Side-chain replacements in a minibinder against a phage connector protein

The target was the phage gp6-like head-tail connector protein.

Target sequence: MNEIIQDLLIDIPKASPNKLELLIKRAINQINNYLNKNFSESDSIKNFKYAIEQIVLDTYLYQQSKQYKDGIVRITEGERSIEYKSTSSTGRVIFTDEVKAMLPTPYVRLMG

Starting minibinder sequence: SPYDGLSPAQLAEAERLHAERIRLKHAIMAIEPRHHGPAEGDPDFQRDEAEFNRVKRLYKEVLA

Backbone model:
Amino acid sequence: MNEIIQDLLIDIPKASPNKLELLIKRAINQINNYLNKNFSESDSIKNFKYAIEQIVLDTYLYQQSKQYKDGIVRITEGERSIEYKSTSSTGRVIFTDEVKAMLPTPYVRLMG
Amino acid sequence: SPYDGLSPAQLAEAERLHAERIRLKHAIMAIEPRHHGPAEGDPDFQRDEAEFNRVKRLYKEVLA
């Protein structure tokens, strides 16, 4: 946990460590949901540190953007487009195809 | 600004180290998909992660 927070503070030095911890936990939840497997926080950080950091960075920068502050819940980044609805629910993060490429094949029931 | 109070030479070095840190992070991120997950044990990943951590330390020292 602390190593990821310190690494993120290099990129976003004005961020609150408490907010970064919240976003890290949301990123972990998003990755676990995507992988369909419940990794512990410790195992998630060990295995997916750079994916977690990228999700947190993308989400934080989006949340600081004028679009988020004006209630816009869509973002487009280059050739990618991500839409999240603004909700009060846990797991509201920016989860790009670039980040999905950093992760293993999801643990799905084969053939669905 | 993390660059407040730096001399021009310190600023140039900080910017160089930050760019190198980002380059190494992206190199690491490109290695992980080859394994479809953790690249534990990959010598390219181990080398690039070690260099990333070294550059990160030097960057923090310039800003200190």
């Amino acid at each position: 946990m602390n190593e990821i927070i310190q690494d993120l503070l290099i990129d976003i030095p004005k961020a609150s460590p408490n907010k970064l911890e919240l976003l890290i936990k949301r990123a972990i939840n998003q990755i676990n949901n995507y992988l369909n497997k419940n990794f512990s926080e410790s195992d998630s950080i060990k295995n997916f540190k750079y994916a977690i950091e990228q999700i947190v960075l993308d989400t934080y920068l989006y949340q600081q953007s004028k679009q988020y502050k004006d209630g816009i819940v869509r973002i487009t980044e280059g050739e990618r487009s991500i839409e999240y609805k603004s909700t009060s629910s846990t797991g509201r993060v920016i989860f790009t195809d670039e980040v999905k490429a950093m992760l293993p094949t999801p643990y799905v029931r084969l053939m669905g | 600004s993390p660059y407040d109070g730096l001399s021009p030479a310190q600023l140039a070095e900080a910017e160089r180290l930050h760019a190198e840190r980002i380059r190494l992070k992206h190199a690491i991120m490109a290695i992980e998909p080859r394994h479809h997950g953790p690249a534990e044990g990959d010598p390219d990943f181990q080398r690039d992660e070690a260099e990333f951590n070294r550059v990160k330390r030097l960057y923090k020292e310039v800003l200190a």

All structures and binding outcomes here were computed, and no affinity measurement backs them.

The first variant applied I28E+M29E to the starting design, which served as the template, meaning the best design so far. Due to this pair, the predicted interaction was undermined. Two hydrophobic side chains in the binder's first helix became acidic, but neither design had a reliable position on the target, so no particular contact could be blamed.

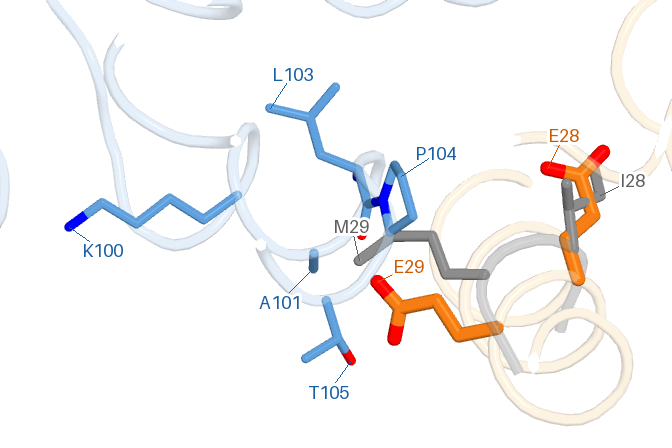
I28E+M29E with target K100, A101, L103 and P104, showing old side chains in gray, new ones in orange and target residues in blue. Each close-up shows one of several predicted models, with close polar atoms joined by dashes; the text counts only contacts that most of the models share.

For the Y59V variant, binding to the target probably deteriorated. Valine is smaller than tyrosine and less suited to a helix, and either property might have mattered at this site in the second helix. The binder's placement remained uncertain.

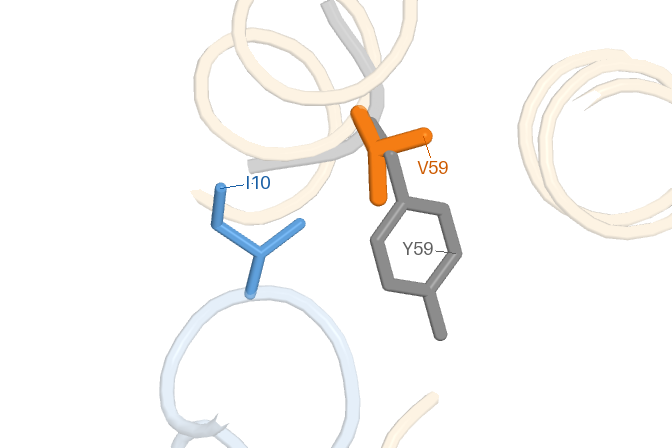
Y59V with target I10.

Put simply, K25E+E49Q was predicted to make the binder stick less tightly. It reversed a charge in the first helix and neutralized another in the second. With no dependable model of the complex, the two effects could not be told apart.

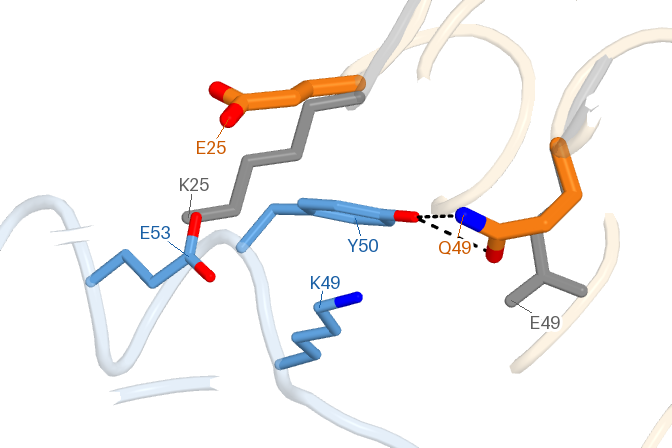
K25E+E49Q with target K49, Y50 and E53.

With E49Y, the binder likely ranked below the template. An aromatic ring offers more surface for burial than glutamate does, but it brought no well-defined docking here, leaving no contacts to explain the decline.

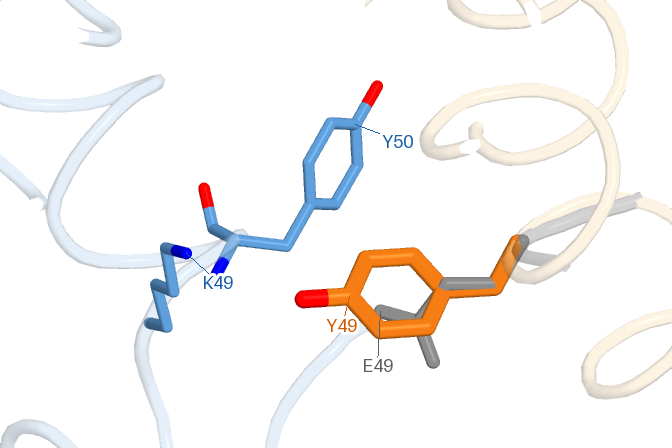
E49Y with target K49 and Y50.

Due to K25E alone, the modelled interaction was weakened. The complex was again unresolved, but this charge reversal in the first helix was evidently unfavorable even without E49Q.

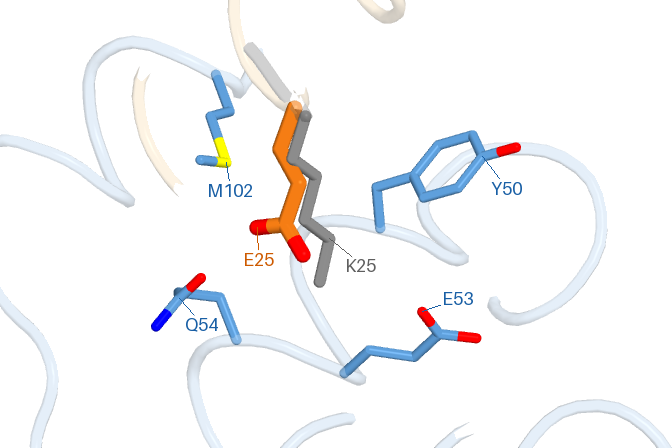
K25E with target Y50, E53, Q54 and M102.

For the K60L variant, binding probably improved, and the binder now settled into a credible position. L60, near the end of the second helix, rested against target I10. Leucine can cover an isoleucine without bringing a charge that prefers water, which plausibly helped anchor this end of the binder. K60L was carried forward as the new template.

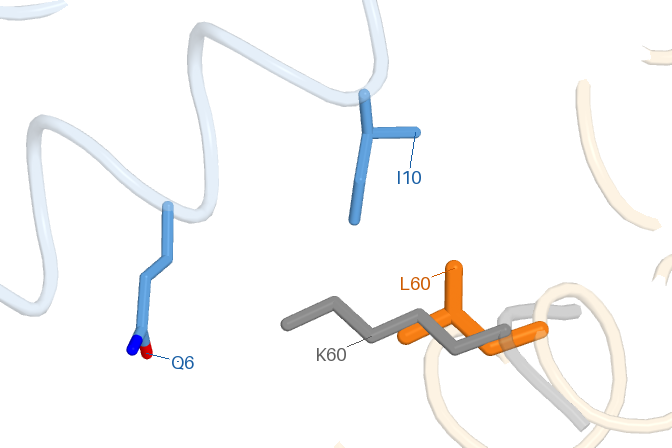
K60L with target Q6 and I10.

Put simply, M29I+K56E was expected to make the binder stick far less tightly. In the template, M29 of the first helix lay against target Q54 and M102, while K56 of the second formed a salt bridge with target D7 and touched I10. The variant had no reliable placement. Glutamate could have repelled D7, and branched isoleucine might have fitted poorly where flexible methionine had been, but neither replacement was tried alone.

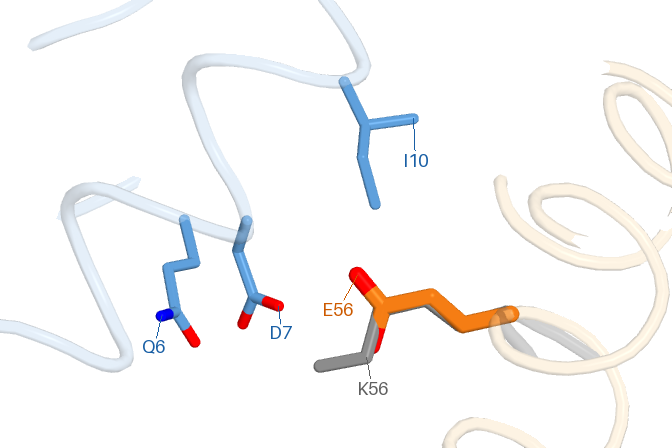
K56E with target Q6, D7 and I10.

With I28F+M29H, the binder likely ranked far below the template. Binder I28 had leaned on target Y50, and its neighbor M29 on Q54 and M102. With rings at both positions, the model no longer placed the binder convincingly. Either ring may have been too rigid or bulky for its space, and histidine also added polarity.

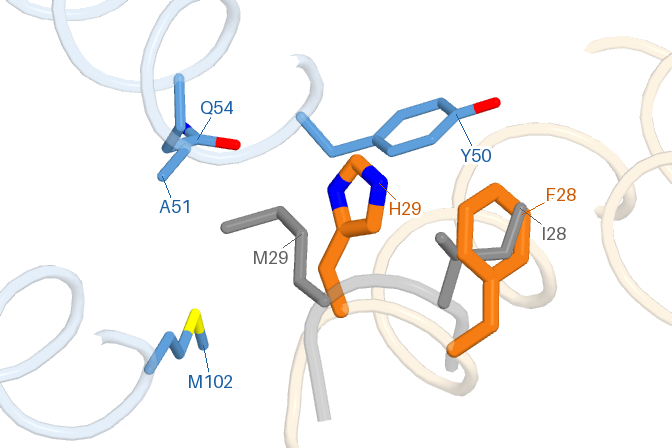
I28F+M29H with target Y50, A51, Q54 and M102.

Due to K25L+E40R, the predicted interaction was severely undermined. Binder K25 had formed salt bridges with target D11 and E53, and E40, in the loop between the helices, had paired with target K46. The variant lacked a defined binding mode. Leucine cannot pair with acids and arginine would repel lysine, so either change could have contributed, although the earlier K25E result also pointed to a preference for lysine at 25.

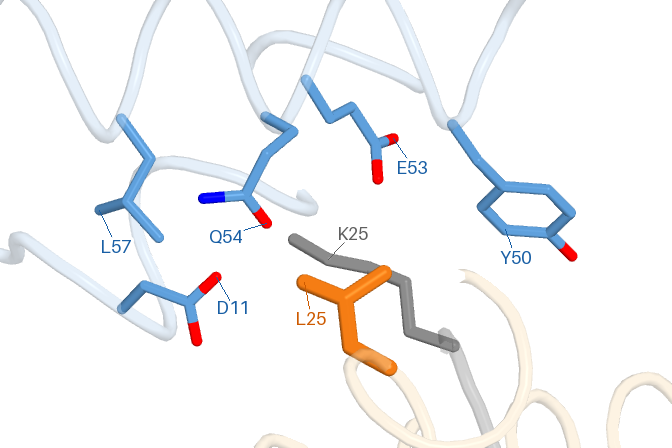
K25L with target D11, Y50, E53, Q54 and L57.

For the E40D+E61A variant, binding probably improved greatly. The shorter D40 gave up the salt bridge to target K46, and position 61 in the second helix had no lasting contact with the target before or after. Elsewhere, binder P33 gained a contact with target A101. Aspartate might have reshaped the loop, or alanine steadied the helix, but the contacts did little to explain so large a gain. Both replacements entered the template.

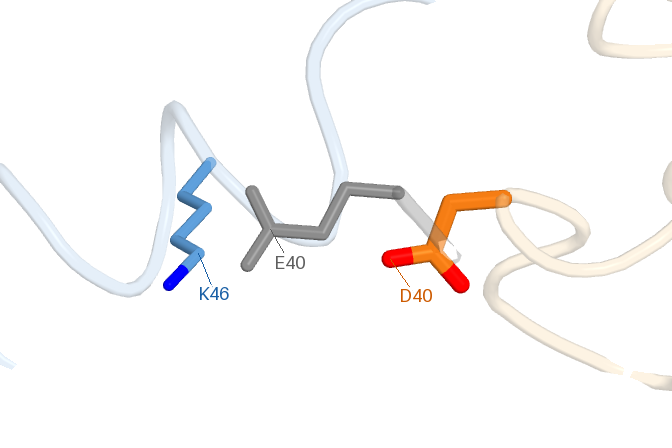
E40D with target K46.

Put simply, I28Y+F45Y was predicted to loosen the binder's hold a great deal. I28 in the first helix and F45 in the second had both pressed against target Y50, and the variant could not be placed with confidence. Each tyrosine added bulk and a hydroxyl group needing a hydrogen-bond partner, so one or both may have disturbed a snug, nonpolar fit.

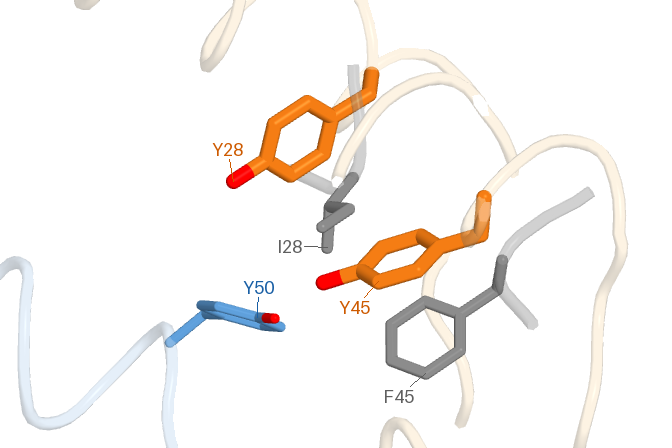
I28Y+F45Y with target Y50.

With E49A, the binder likely fell far below the template. Binder E49 had hydrogen-bonded to target Y50 and also lain against it. Alanine has neither the reach nor the polar group for this role, and the defined complex disappeared. A need for glutamate here would also fit the earlier setbacks with tyrosine and glutamine, though the latter came with a second replacement.

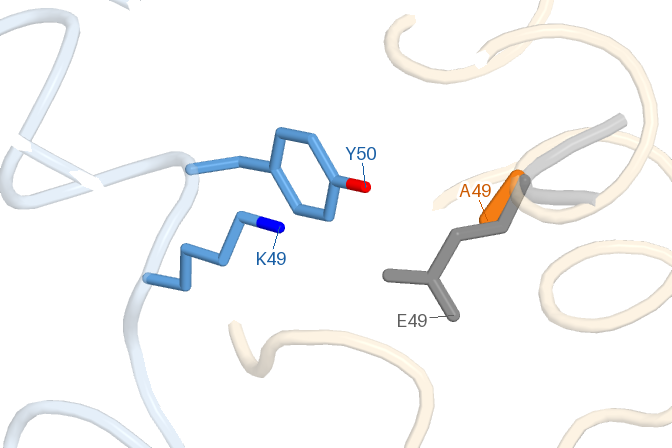
E49A with target K49 and Y50.

Due to H36L, the modelled interaction was weakened. In the binder's loop, H36 had only grazed the target stretch from A101 to T105, whereas L36 settled against N47 and F48. Meanwhile binder E32 lost its contact with target M102, P33 lost A101, and binder K56 came close to the like-charged target K49. The new hydrophobic contact apparently cost more elsewhere than it contributed.

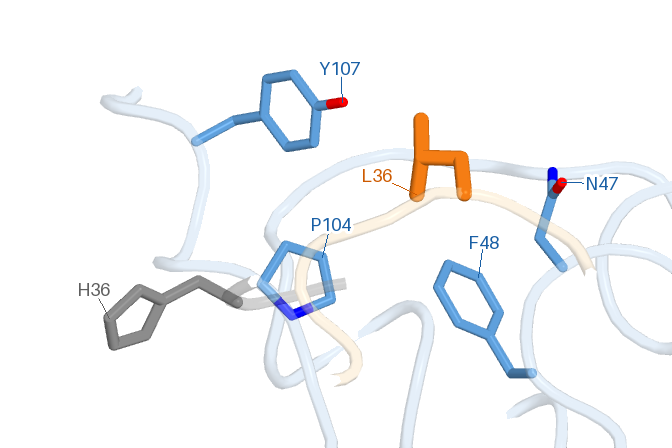
H36L with target N47, F48, P104 and Y107.

For the P2Q variant, binding probably deteriorated. P2, at the binder's N-terminal end, had made no consistent contact with the target, while Q2 reached target P13. That added contact did not account for the decline, which might instead have reflected the loss of proline's backbone rigidity.

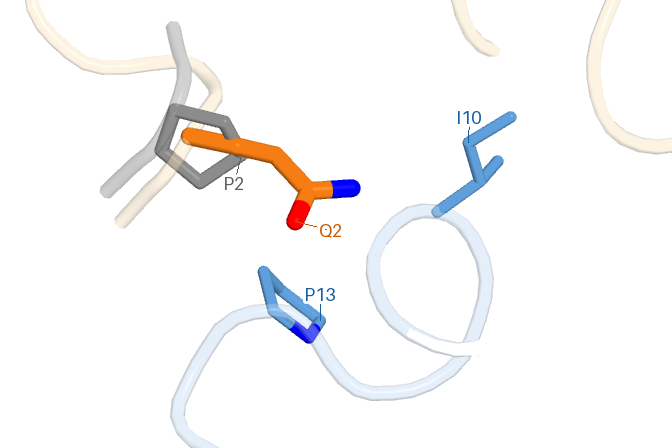
P2Q with target I10 and P13.

Put simply, R21K was expected to make the binder stick much less tightly. From the first helix, R21 had hydrogen-bonded to the backbone of target D7, lain across I10 and formed a salt bridge with D11. Lysine kept the charge, yet the binder's placement became unreliable. Arginine's longer reach and broad guanidinium group can engage several partners at once, which lysine presumably could not do here.

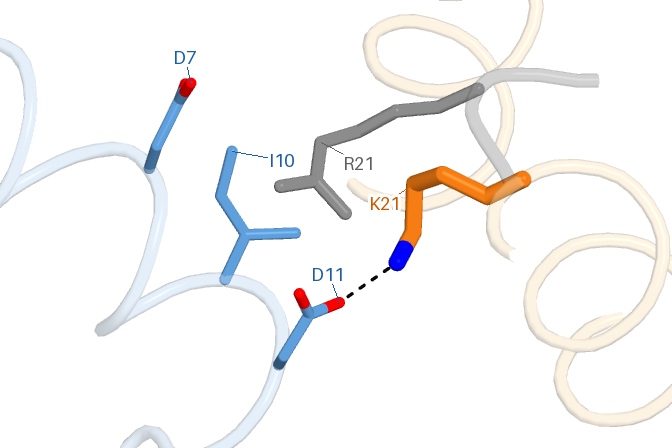
R21K with target D7, I10 and D11.

With P33R, the binder likely ranked far above the template. At the end of the first helix, arginine touched the same target residues as proline had, A101 and M102. The gains lay elsewhere: binder G37 formed a backbone-to-backbone hydrogen bond with M102, and K25 now lay against target E53. Removing proline's constraint may have let the helix end and the adjoining loop fit the target more closely. P33R joined the template.

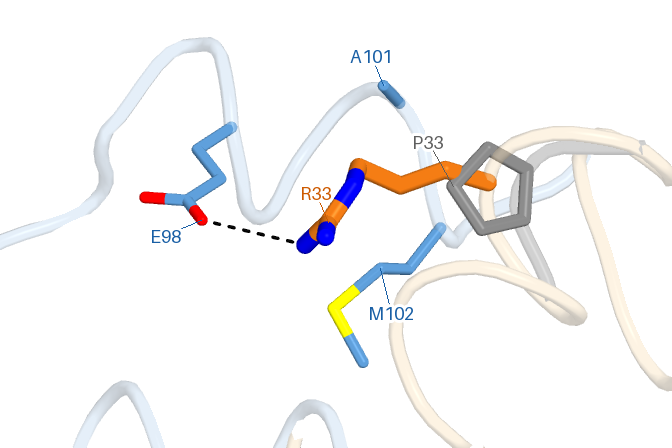
P33R with target E98, A101 and M102.

Due to E32V, the predicted interaction was undermined. E32, in the first helix, had reached target Y50 and M102, whereas V32 met F48 and P104, and the binder shifted. Binder K25 and M29 picked up contacts with Y50, and M29 with F48 too. However, R21 lost its hold on target D7 and I10, and K25 lost its salt bridge to D11. The longer glutamate seemed to help keep the helix aligned with those partners.

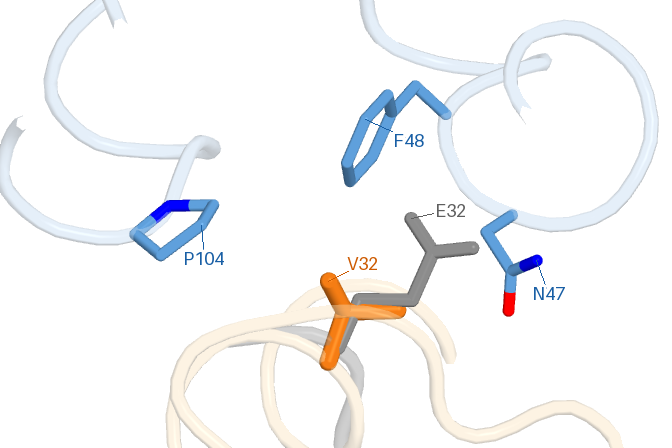
E32V with target N47, F48 and P104.

For the R33K variant, binding probably persisted about unchanged. Lysine kept the contacts with target A101 and M102 and added a salt bridge to E98, with no clear benefit. An exposed ion pair often gains little, since both partners must shed water. The tie suggested that either long, flexible, basic side chain could serve in place of proline, and the template kept R33.

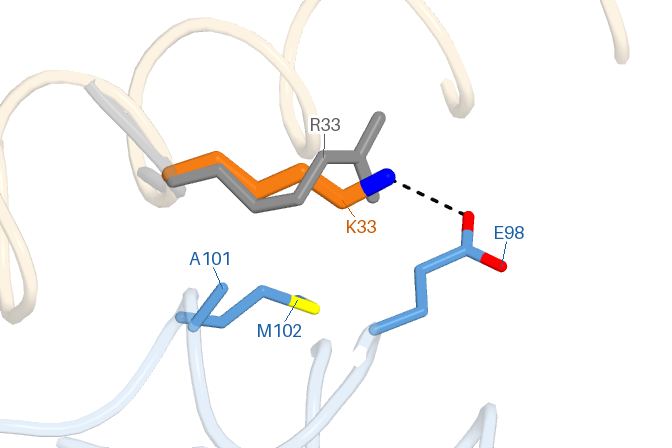
R33K with target E98, A101 and M102.

Put simply, R33F+E49K was predicted to make the binder stick far less tightly. The template's R33 had rested on target A101 and M102, and its E49 had hydrogen-bonded to Y50, but the variant had no trustworthy placement. Given the E49A result, losing glutamate could have been enough, so the effect of phenylalanine at 33 remained unknown.

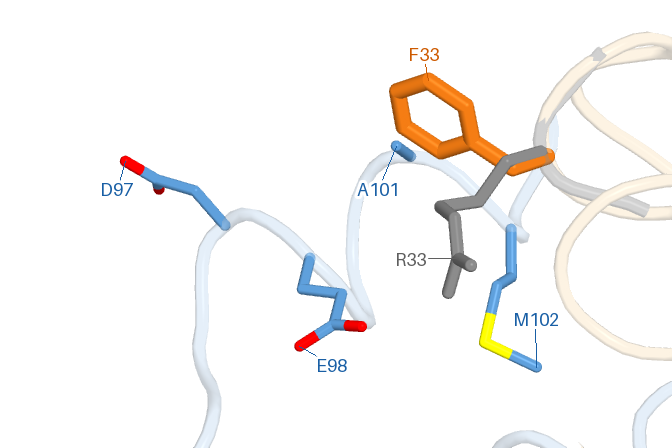
R33F with target D97, E98, A101 and M102.

The best design overall carried P33R+E40D+K60L+E61A. It was predicted to bind far better than the starting design, with a confidently modelled interface.

Final sequence: SPYDGLSPAQLAEAERLHAERIRLKHAIMAIERRHHGPADGDPDFQRDEAEFNRVKRLYLAVLA

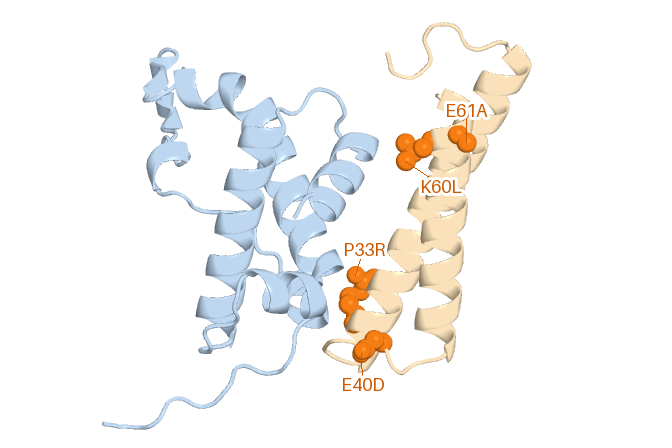
The final complex, with the target pale blue, the binder pale orange and side chains that differ from the start as orange spheres.

Taken together, the predictions favored hydrophobic cover for target I10, supplied by binder L60 and Y59, with basic side chains facing the nearby acids. These were arginine specifically at 21 for target D7 and D11, lysine at 25 for D11 and E53, and, on less direct evidence, lysine at 56 for D7. Around target Y50, they favored glutamate at binder 49 for its hydrogen bond and glutamate at 32 for its reach, along with nonpolar I28 and F45, which were only ever changed in pairs of replacements. Toward target A101 and M102, the favored arrangement had M29, arginine or lysine at 33, and a loop that brought the G37 backbone to M102 and binder P38 to target F48 and P104. D40 and A61 were favored as a pair, although neither made steady contact with the target.

The predictions argued against reversing charges opposite the target's acids, shortening R21 or E49, keeping proline at 33 and, more tentatively, crowding Y50 with larger rings. They also disfavored leucine at 36 and valine at 32, whose new hydrophobic contacts came at the expense of established ones.